The target is a bacterial transposase of the IS116/IS110/IS902 family.

Target sequence: MRAALYMGALAAARWNPVIHAFYQRLCAVGKAKKVALTACMRKLLTLLNAMIKSRSPWEHNVASPS

Starting antibody Fv, with heavy (H:) and light (L:) chains each numbered sequentially: VH: QVQLQQSGPRLVRPSQTLSLTCAISGDSITKSYIEWSWIRQSPSRGLEWLGRTMQWSSWHNEYAVSVKSRITVNPDTSRNQFTLQLNSVTPEDTALYYCARSDLLDKGDAFDYWGQGTLVTVSS VL: QSALTQPASVSGSPGQSITISCTGTSSDVDRMYTVTWYQQHPDKAPKVLLYYVSVRASGVSSRFSGSKSGNTASLTISGLQAEDQADYHCSSLVNGTYVVFGGGTKLTVL

The two are predicted to dock like this:
Amino acid sequence: MRAALYMGALAAARWNPVIHAFYQRLCAVGKAKKVALTACMRKLLTLLNAMIKSRSPWEHNVASPS
Amino acid sequence: QVQLQQSGPRLVRPSQTLSLTCAISGDSITKSYIEWSWIRQSPSRGLEWLGRTMQWSSWHNEYAVSVKSRITVNPDTSRNQFTLQLNSVTPEDTALYYCARSDLLDKGDAFDYWGQGTLVTVSS
Amino acid sequence: QSALTQPASVSGSPGQSITISCTGTSSDVDRMYTVTWYQQHPDKAPKVLLYYVSVRASGVSSRFSGSKSGNTASLTISGLQAEDQADYHCSSLVNGTYVVFGGGTKLTVL
């Protein structure tokens, strides 16, 4: 689990513009690369959860048709 | 839960220093990945980001090029607040000033909490 | 002189869909990867509607959606309602660091 998420963060920091910008921002203020990549793992999970919530109307307790 | 409460004078004379304070409740100014910004709004220029302060190991500041020579944003950890100082003001600095927070782990550079705004008039 | 261009005003009738554009210059804005949309009612601070182009903030109606094509981001409001009458601002980054805002768009609901 953690190894797959870490490898996903490595790829995302290179190819995903949102994660790449976040990674670069952390490095610019002096975070070590490994610390920045660990934060990218957290950022990736937060972003994925937000995307799921924003696309699912059932998460808002939409009443069943009656 | 996070609230930003602004204070400071509404009238400043030209060539003086505009000074505003943003007090933070429900969050800590030293929280990792949080950036604390000042933004102003005027009819002629709309919204303008002025600068930010953040603490990552040490305090870092970033300022908009347009005001970089005149601006300072200072954190005050003991009072959980941050200040804006804008030197040598002119009537073109008349605007509604906001402090704002962004969380790089959450919405990134989007400002999720704003102060109530302070209208500052620069006039003789 | 804004690095992001928005129309000054748009209008629509209740129930219709409208779109507000936000166009960045390729030399000044970082390829529009981090576009945020704000709604601002009179005498209120701006409120986040969408961030990262298309992700809705918590509590924002699904009538609000965002997209991007090239250097132009779009905010679409479907099923237009009277309370949607407000100013709308886009923002993005220059050089990954400096926040820039569009000039703002006044939406009138007729």

All structures and binding outcomes here are computed predictions, not measurements.

## Variant 1

H:Tyr33→Leu and L:Tyr52→Phe alter CDR-H1 and CDR-L2 of the starting design, which has no reliable pose on the target. Predicted binding is weaker. The variant cannot be placed with confidence either, so contacts offer no explanation.

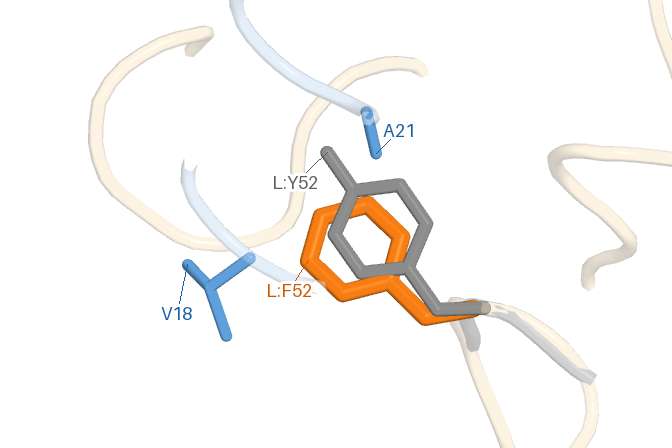
L:Tyr52→Phe near target Val18 and Ala21, with the old binder laid onto the new pose (old side chain gray, new orange, target blue). Dashes in these pictures mark polar contacts in a single prediction; only those that persist from model to model count as bonds in the text.

## Variant 2

H:His60→Asp puts a negative charge in CDR-H2 of the starting design. Predicted binding again weakens, and the pose remains too uncertain to interpret. The start stays the running best.

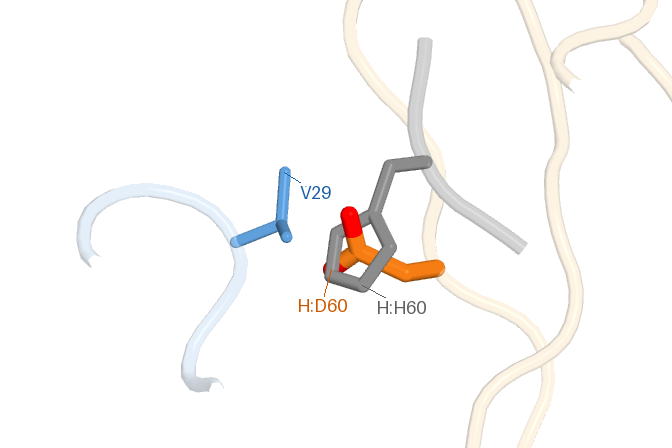
H:His60→Asp beside target Val29.

## Variant 3

H:Trp56→Asp replaces a bulky CDR-H2 aromatic whose contacts are unresolved. Predicted binding is far stronger, making this the running best. Asp packs against target Val29 and Lys31 and forms a salt bridge with the lysine. A compact polar partner for that lysine probably suits the site better than a large ring.

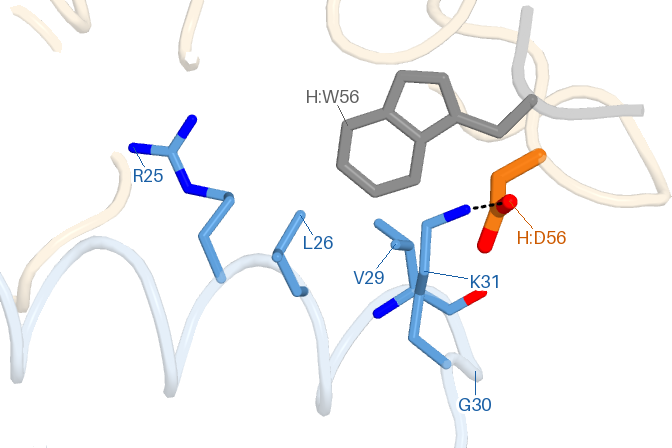
H:Trp56→Asp among target Arg25, Leu26, Val29, Gly30 and Lys31.

## Variant 4

L:Val55→Leu and L:Arg56→Tyr change neighbors in CDR-L2. Val rests on target Ala50 and Met51. Arg hydrogen-bonds to the backbone of target Ser54 and Arg55 and has a backbone hydrogen bond with target Ser56.

The pair strengthens predicted binding and is carried forward. Leu keeps the same partners, while Tyr lies against target Ser54 and makes a backbone hydrogen bond to it. Fuller packing on this helix may be responsible, but neither change is tested alone.

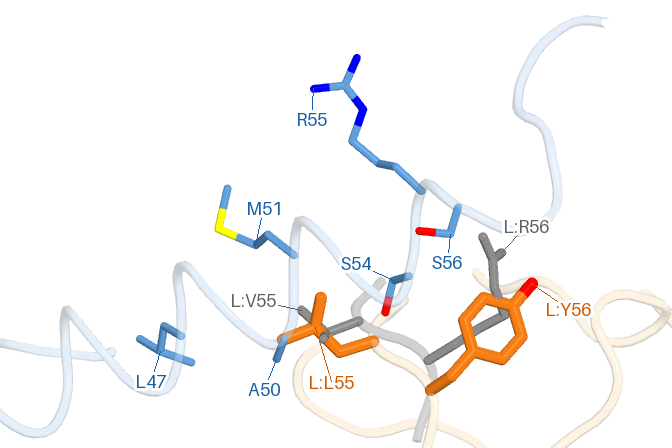
L:Val55→Leu and L:Arg56→Tyr with target Leu47, Ala50, Met51, Ser54, Arg55 and Ser56.

## Variant 5

L:Ser54→Gln lengthens a CDR-L2 residue that only grazes target Ser54. Predicted binding is about the same, and the change is not kept. Gln makes equally marginal contact, suggesting that its extra reach finds no partner.

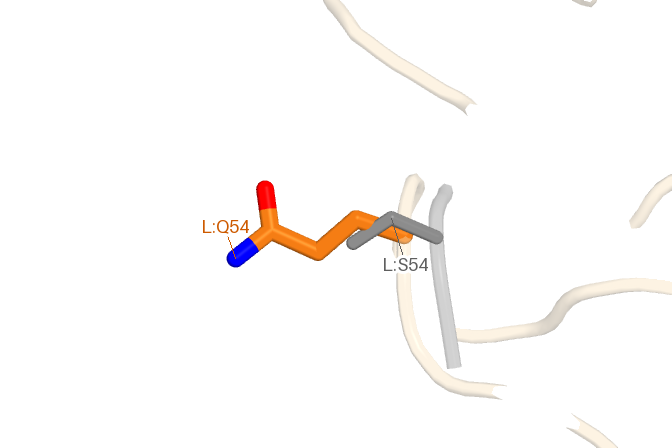
L:Ser54→Gln, with no target residue near enough to draw.

## Variant 6

H:Met54→Ser shortens a CDR-H2 residue lying against target Val29, and L:Thr97→Arg replaces a CDR-L3 residue that brushes target Arg25. Predicted binding holds level, so the running best stands. Ser has no stable target contact and Arg stays peripheral. The methionine's packing seems dispensable, unless the changes offset each other.

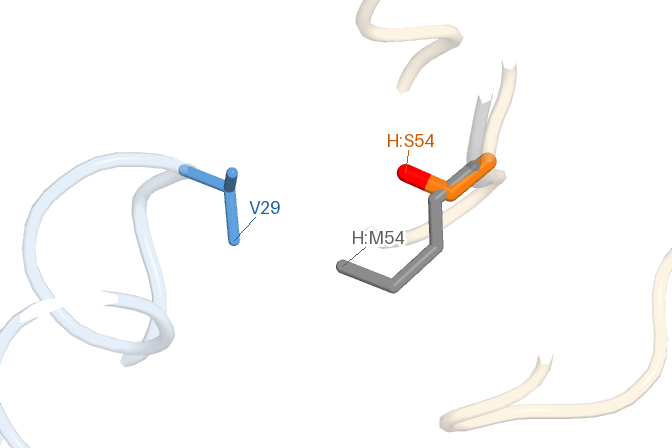
H:Met54→Ser near target Val29.

## Variant 7

H:Tyr33→Phe comes with H:His60→Glu. Tyr sits against target Phe22, Leu26, Lys31 and Ala39, while His touches target Val29 and hydrogen-bonds to its backbone.

Predicted binding is weaker, and both changes are dropped. Phe retains the tyrosine's packing, but Glu loses the hydrogen bond and scarcely reaches target Val29. That loss is a plausible cause, though the pair cannot be separated. A new hydrogen bond from L:Ser62 to target Asn61 evidently does not compensate.

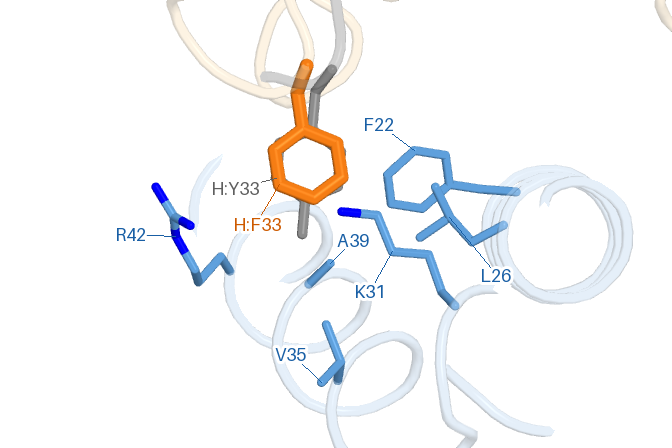
H:Tyr33→Phe among target Phe22, Leu26, Lys31, Val35, Ala39 and Arg42.

## Variant 8

H:His60→Asp, now made alone in the running best, replaces the ring that contacts target Val29 and bonds to its backbone. The result is weaker predicted binding, so His stays. Asp only skims the valine, and H:Leu105 loses contact with target Lys43. The cost here may come from losing the hydrogen bond and packing, since a short carboxylate cannot donate to a backbone carbonyl.

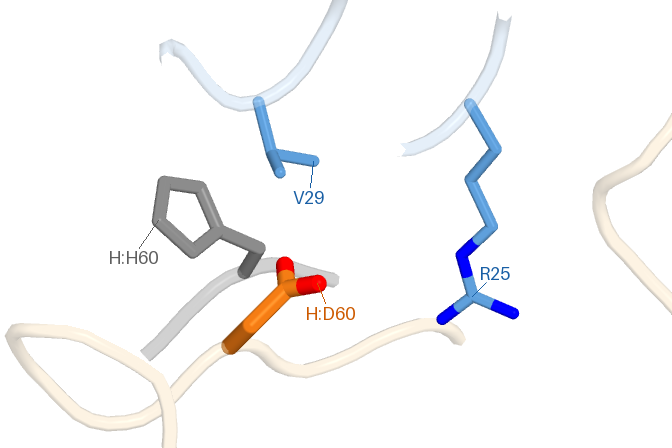
H:His60→Asp with target Arg25 and Val29.

## Variant 9

H:Leu105→Trp enlarges a CDR-H3 residue nestled against target Phe22, Arg42 and Lys43. Predicted binding hardly moves, and Leu is retained. Trp trades target Lys43 for Ala39, while H:Leu104 gains target Arg25 and H:Tyr33 loses target Lys31. The added bulk appears to redistribute contacts without net benefit.

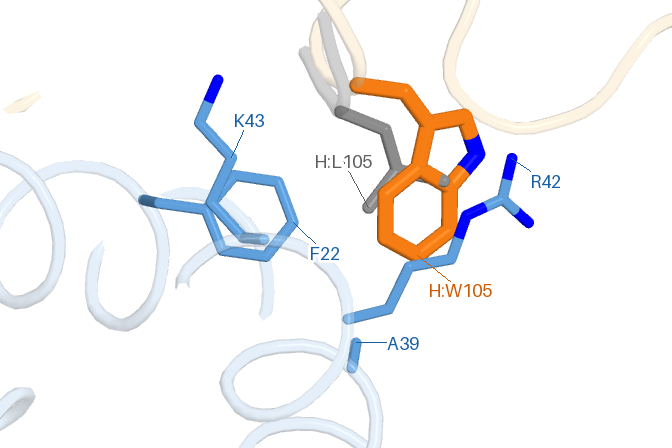
H:Leu105→Trp with target Phe22, Ala39, Arg42 and Lys43.

## Variant 10

L:Thr97→Gln alters the CDR-L3 position at the fringe of target Arg25. With predicted binding essentially unchanged, Thr remains. Gln grazes target Arg25 and Ala28, probably too lightly to matter.

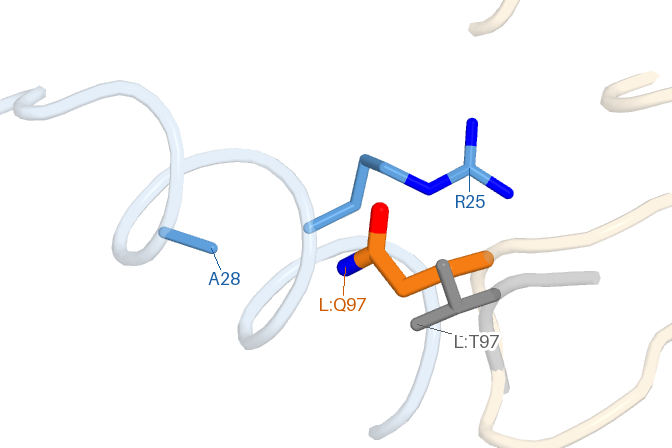
L:Thr97→Gln near target Arg25 and Ala28.

## Variant 11

H:Asp56→Gln removes the charge that forms the salt bridge with target Lys31. Predicted binding is comparable, and the running best keeps Asp. Gln hydrogen-bonds to that lysine and packs against it and target Val29, although H:Tyr33 loses its contact with the lysine. A polar partner thus seems sufficient here, with or without a charge.

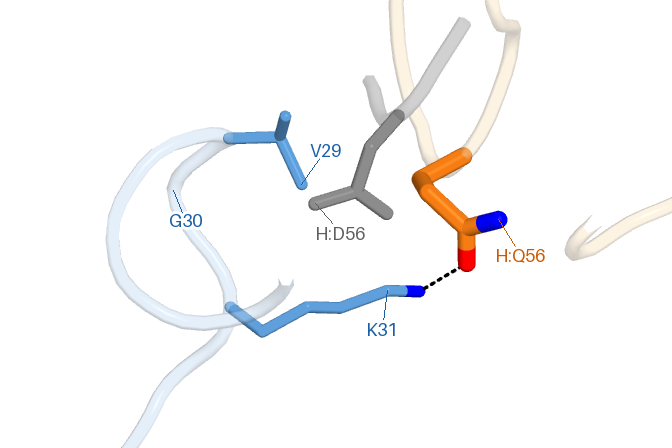
H:Asp56→Gln with target Val29, Gly30 and Lys31.

## Variant 12

L:Thr34→Leu replaces a CDR-L1 residue with no consistent target contact. Predicted binding becomes stronger, and this variant takes over as the running best. Leu reaches target Val18 and Ala21, so the gain likely comes from covering a nonpolar helix surface that the shorter threonine misses.

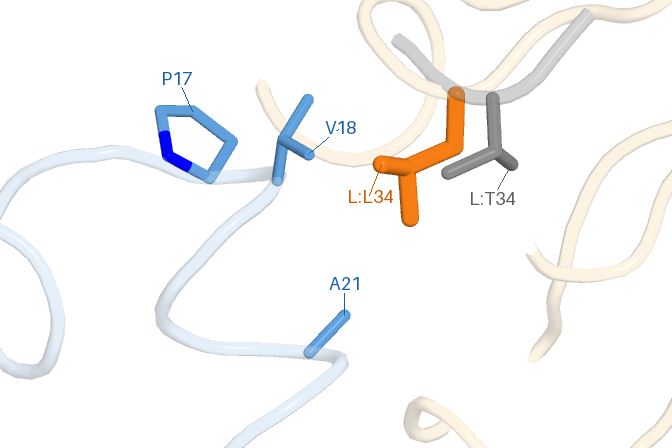
L:Thr34→Leu with target Pro17, Val18 and Ala21.

## Variant 13

H:His60→Asn is paired with L:Leu34→Gly. In the running best, His rests on target Val29, now without the hydrogen bond, and Leu covers target Val18 and Ala21.

Together the changes weaken predicted binding, and neither is kept. Asn still meets target Val29 and H:Leu104 gains target Arg25, but Gly makes no lasting contact. Losing the leucine's packing is the likelier cause, although it is not isolated.

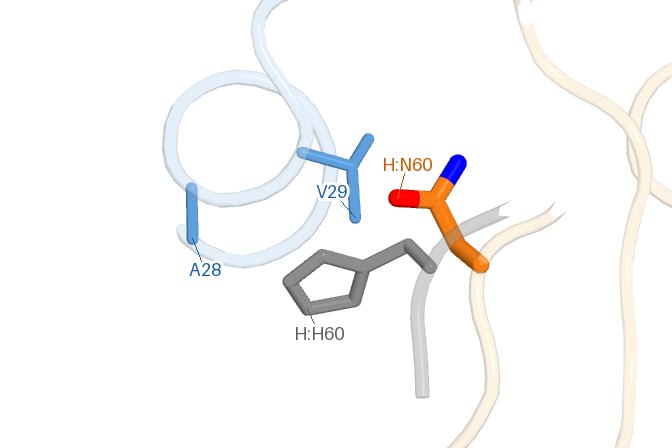
H:His60→Asn near target Ala28 and Val29.

## Variant 14

H:His60→Asp accompanies L:Asp30→Gly in CDR-L1. His lies against target Val29, and L:Asp30 just brushes target Pro17.

Predicted binding is similar, leaving the running best in place. Gly has no stable contact, while H:Asp60 maintains the packing on target Val29. Asp may be tolerated this time because there is no hydrogen bond to lose, though compensation by the glycine cannot be excluded.

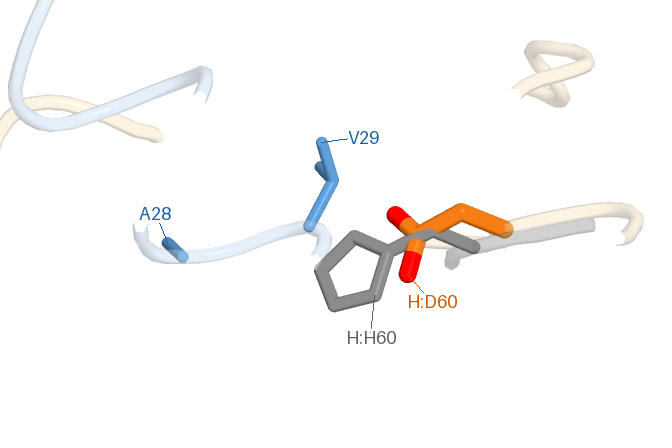
H:His60→Asp near target Ala28 and Val29.

## Variant 15

L:Leu34→Met exchanges the branched side chain on target Val18 and Ala21 for a flexible one. No appreciable shift in predicted binding follows, and Leu stays. Met covers the same residues, suggesting that either nonpolar side chain has enough reach.

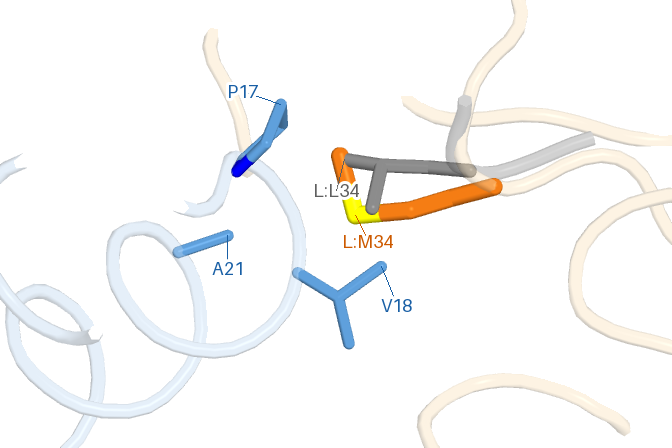
L:Leu34→Met with target Pro17, Val18 and Ala21.

## The final design and what the target favors

Variant 12 is the best overall, with far stronger predicted binding than the start and a confidently modelled interface. It carries H:Trp56→Asp, L:Thr34→Leu, L:Val55→Leu and L:Arg56→Tyr.

Final sequence: VH: QVQLQQSGPRLVRPSQTLSLTCAISGDSITKSYIEWSWIRQSPSRGLEWLGRTMQDSSWHNEYAVSVKSRITVNPDTSRNQFTLQLNSVTPEDTALYYCARSDLLDKGDAFDYWGQGTLVTVSS VL: QSALTQPASVSGSPGQSITISCTGTSSDVDRMYLVTWYQQHPDKAPKVLLYYVSLYASGVSSRFSGSKSGNTASLTISGLQAEDQADYHCSSLVNGTYVVFGGGTKLTVL

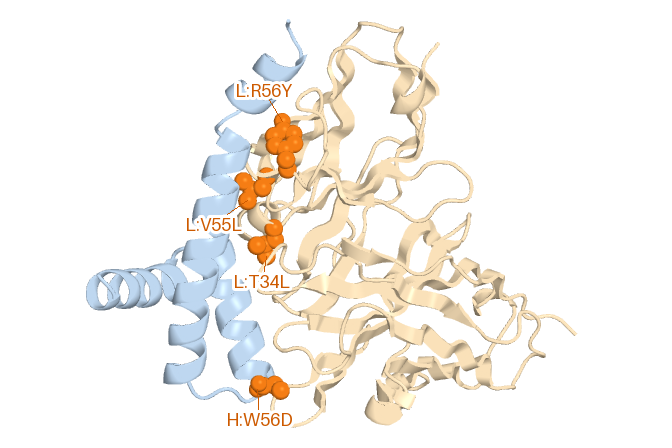
The final complex, with the target pale blue, the binder pale orange and side chains that differ from the start as orange spheres.

The predictions favor a polar partner for target Lys31 at H:56, either Asp or Gln, and Leu or Met at L:34 to cover target Val18 and Ala21. They also favor L:Leu55 and L:Tyr56, as a pair, against target Ala50, Met51 and Ser54.

The modelled core uses aromatic and aliphatic side chains: H:Tyr33, H:Leu104 and H:Leu105 gather around target Phe22, and L:Tyr52 meets target Val18, Lys43 and Leu47. H:Glu35 and H:Asp109 form salt bridges with target Arg25, though no variant tests them. His is the safest choice at H:60, beside target Val29.

The predictions argue against Trp at H:56, a side chain too short to reach the helix at L:34, and an acid at H:60 where it displaces a backbone hydrogen bond. Larger residues at H:105 or at the peripheral L:54 and L:97 bring no predicted gain.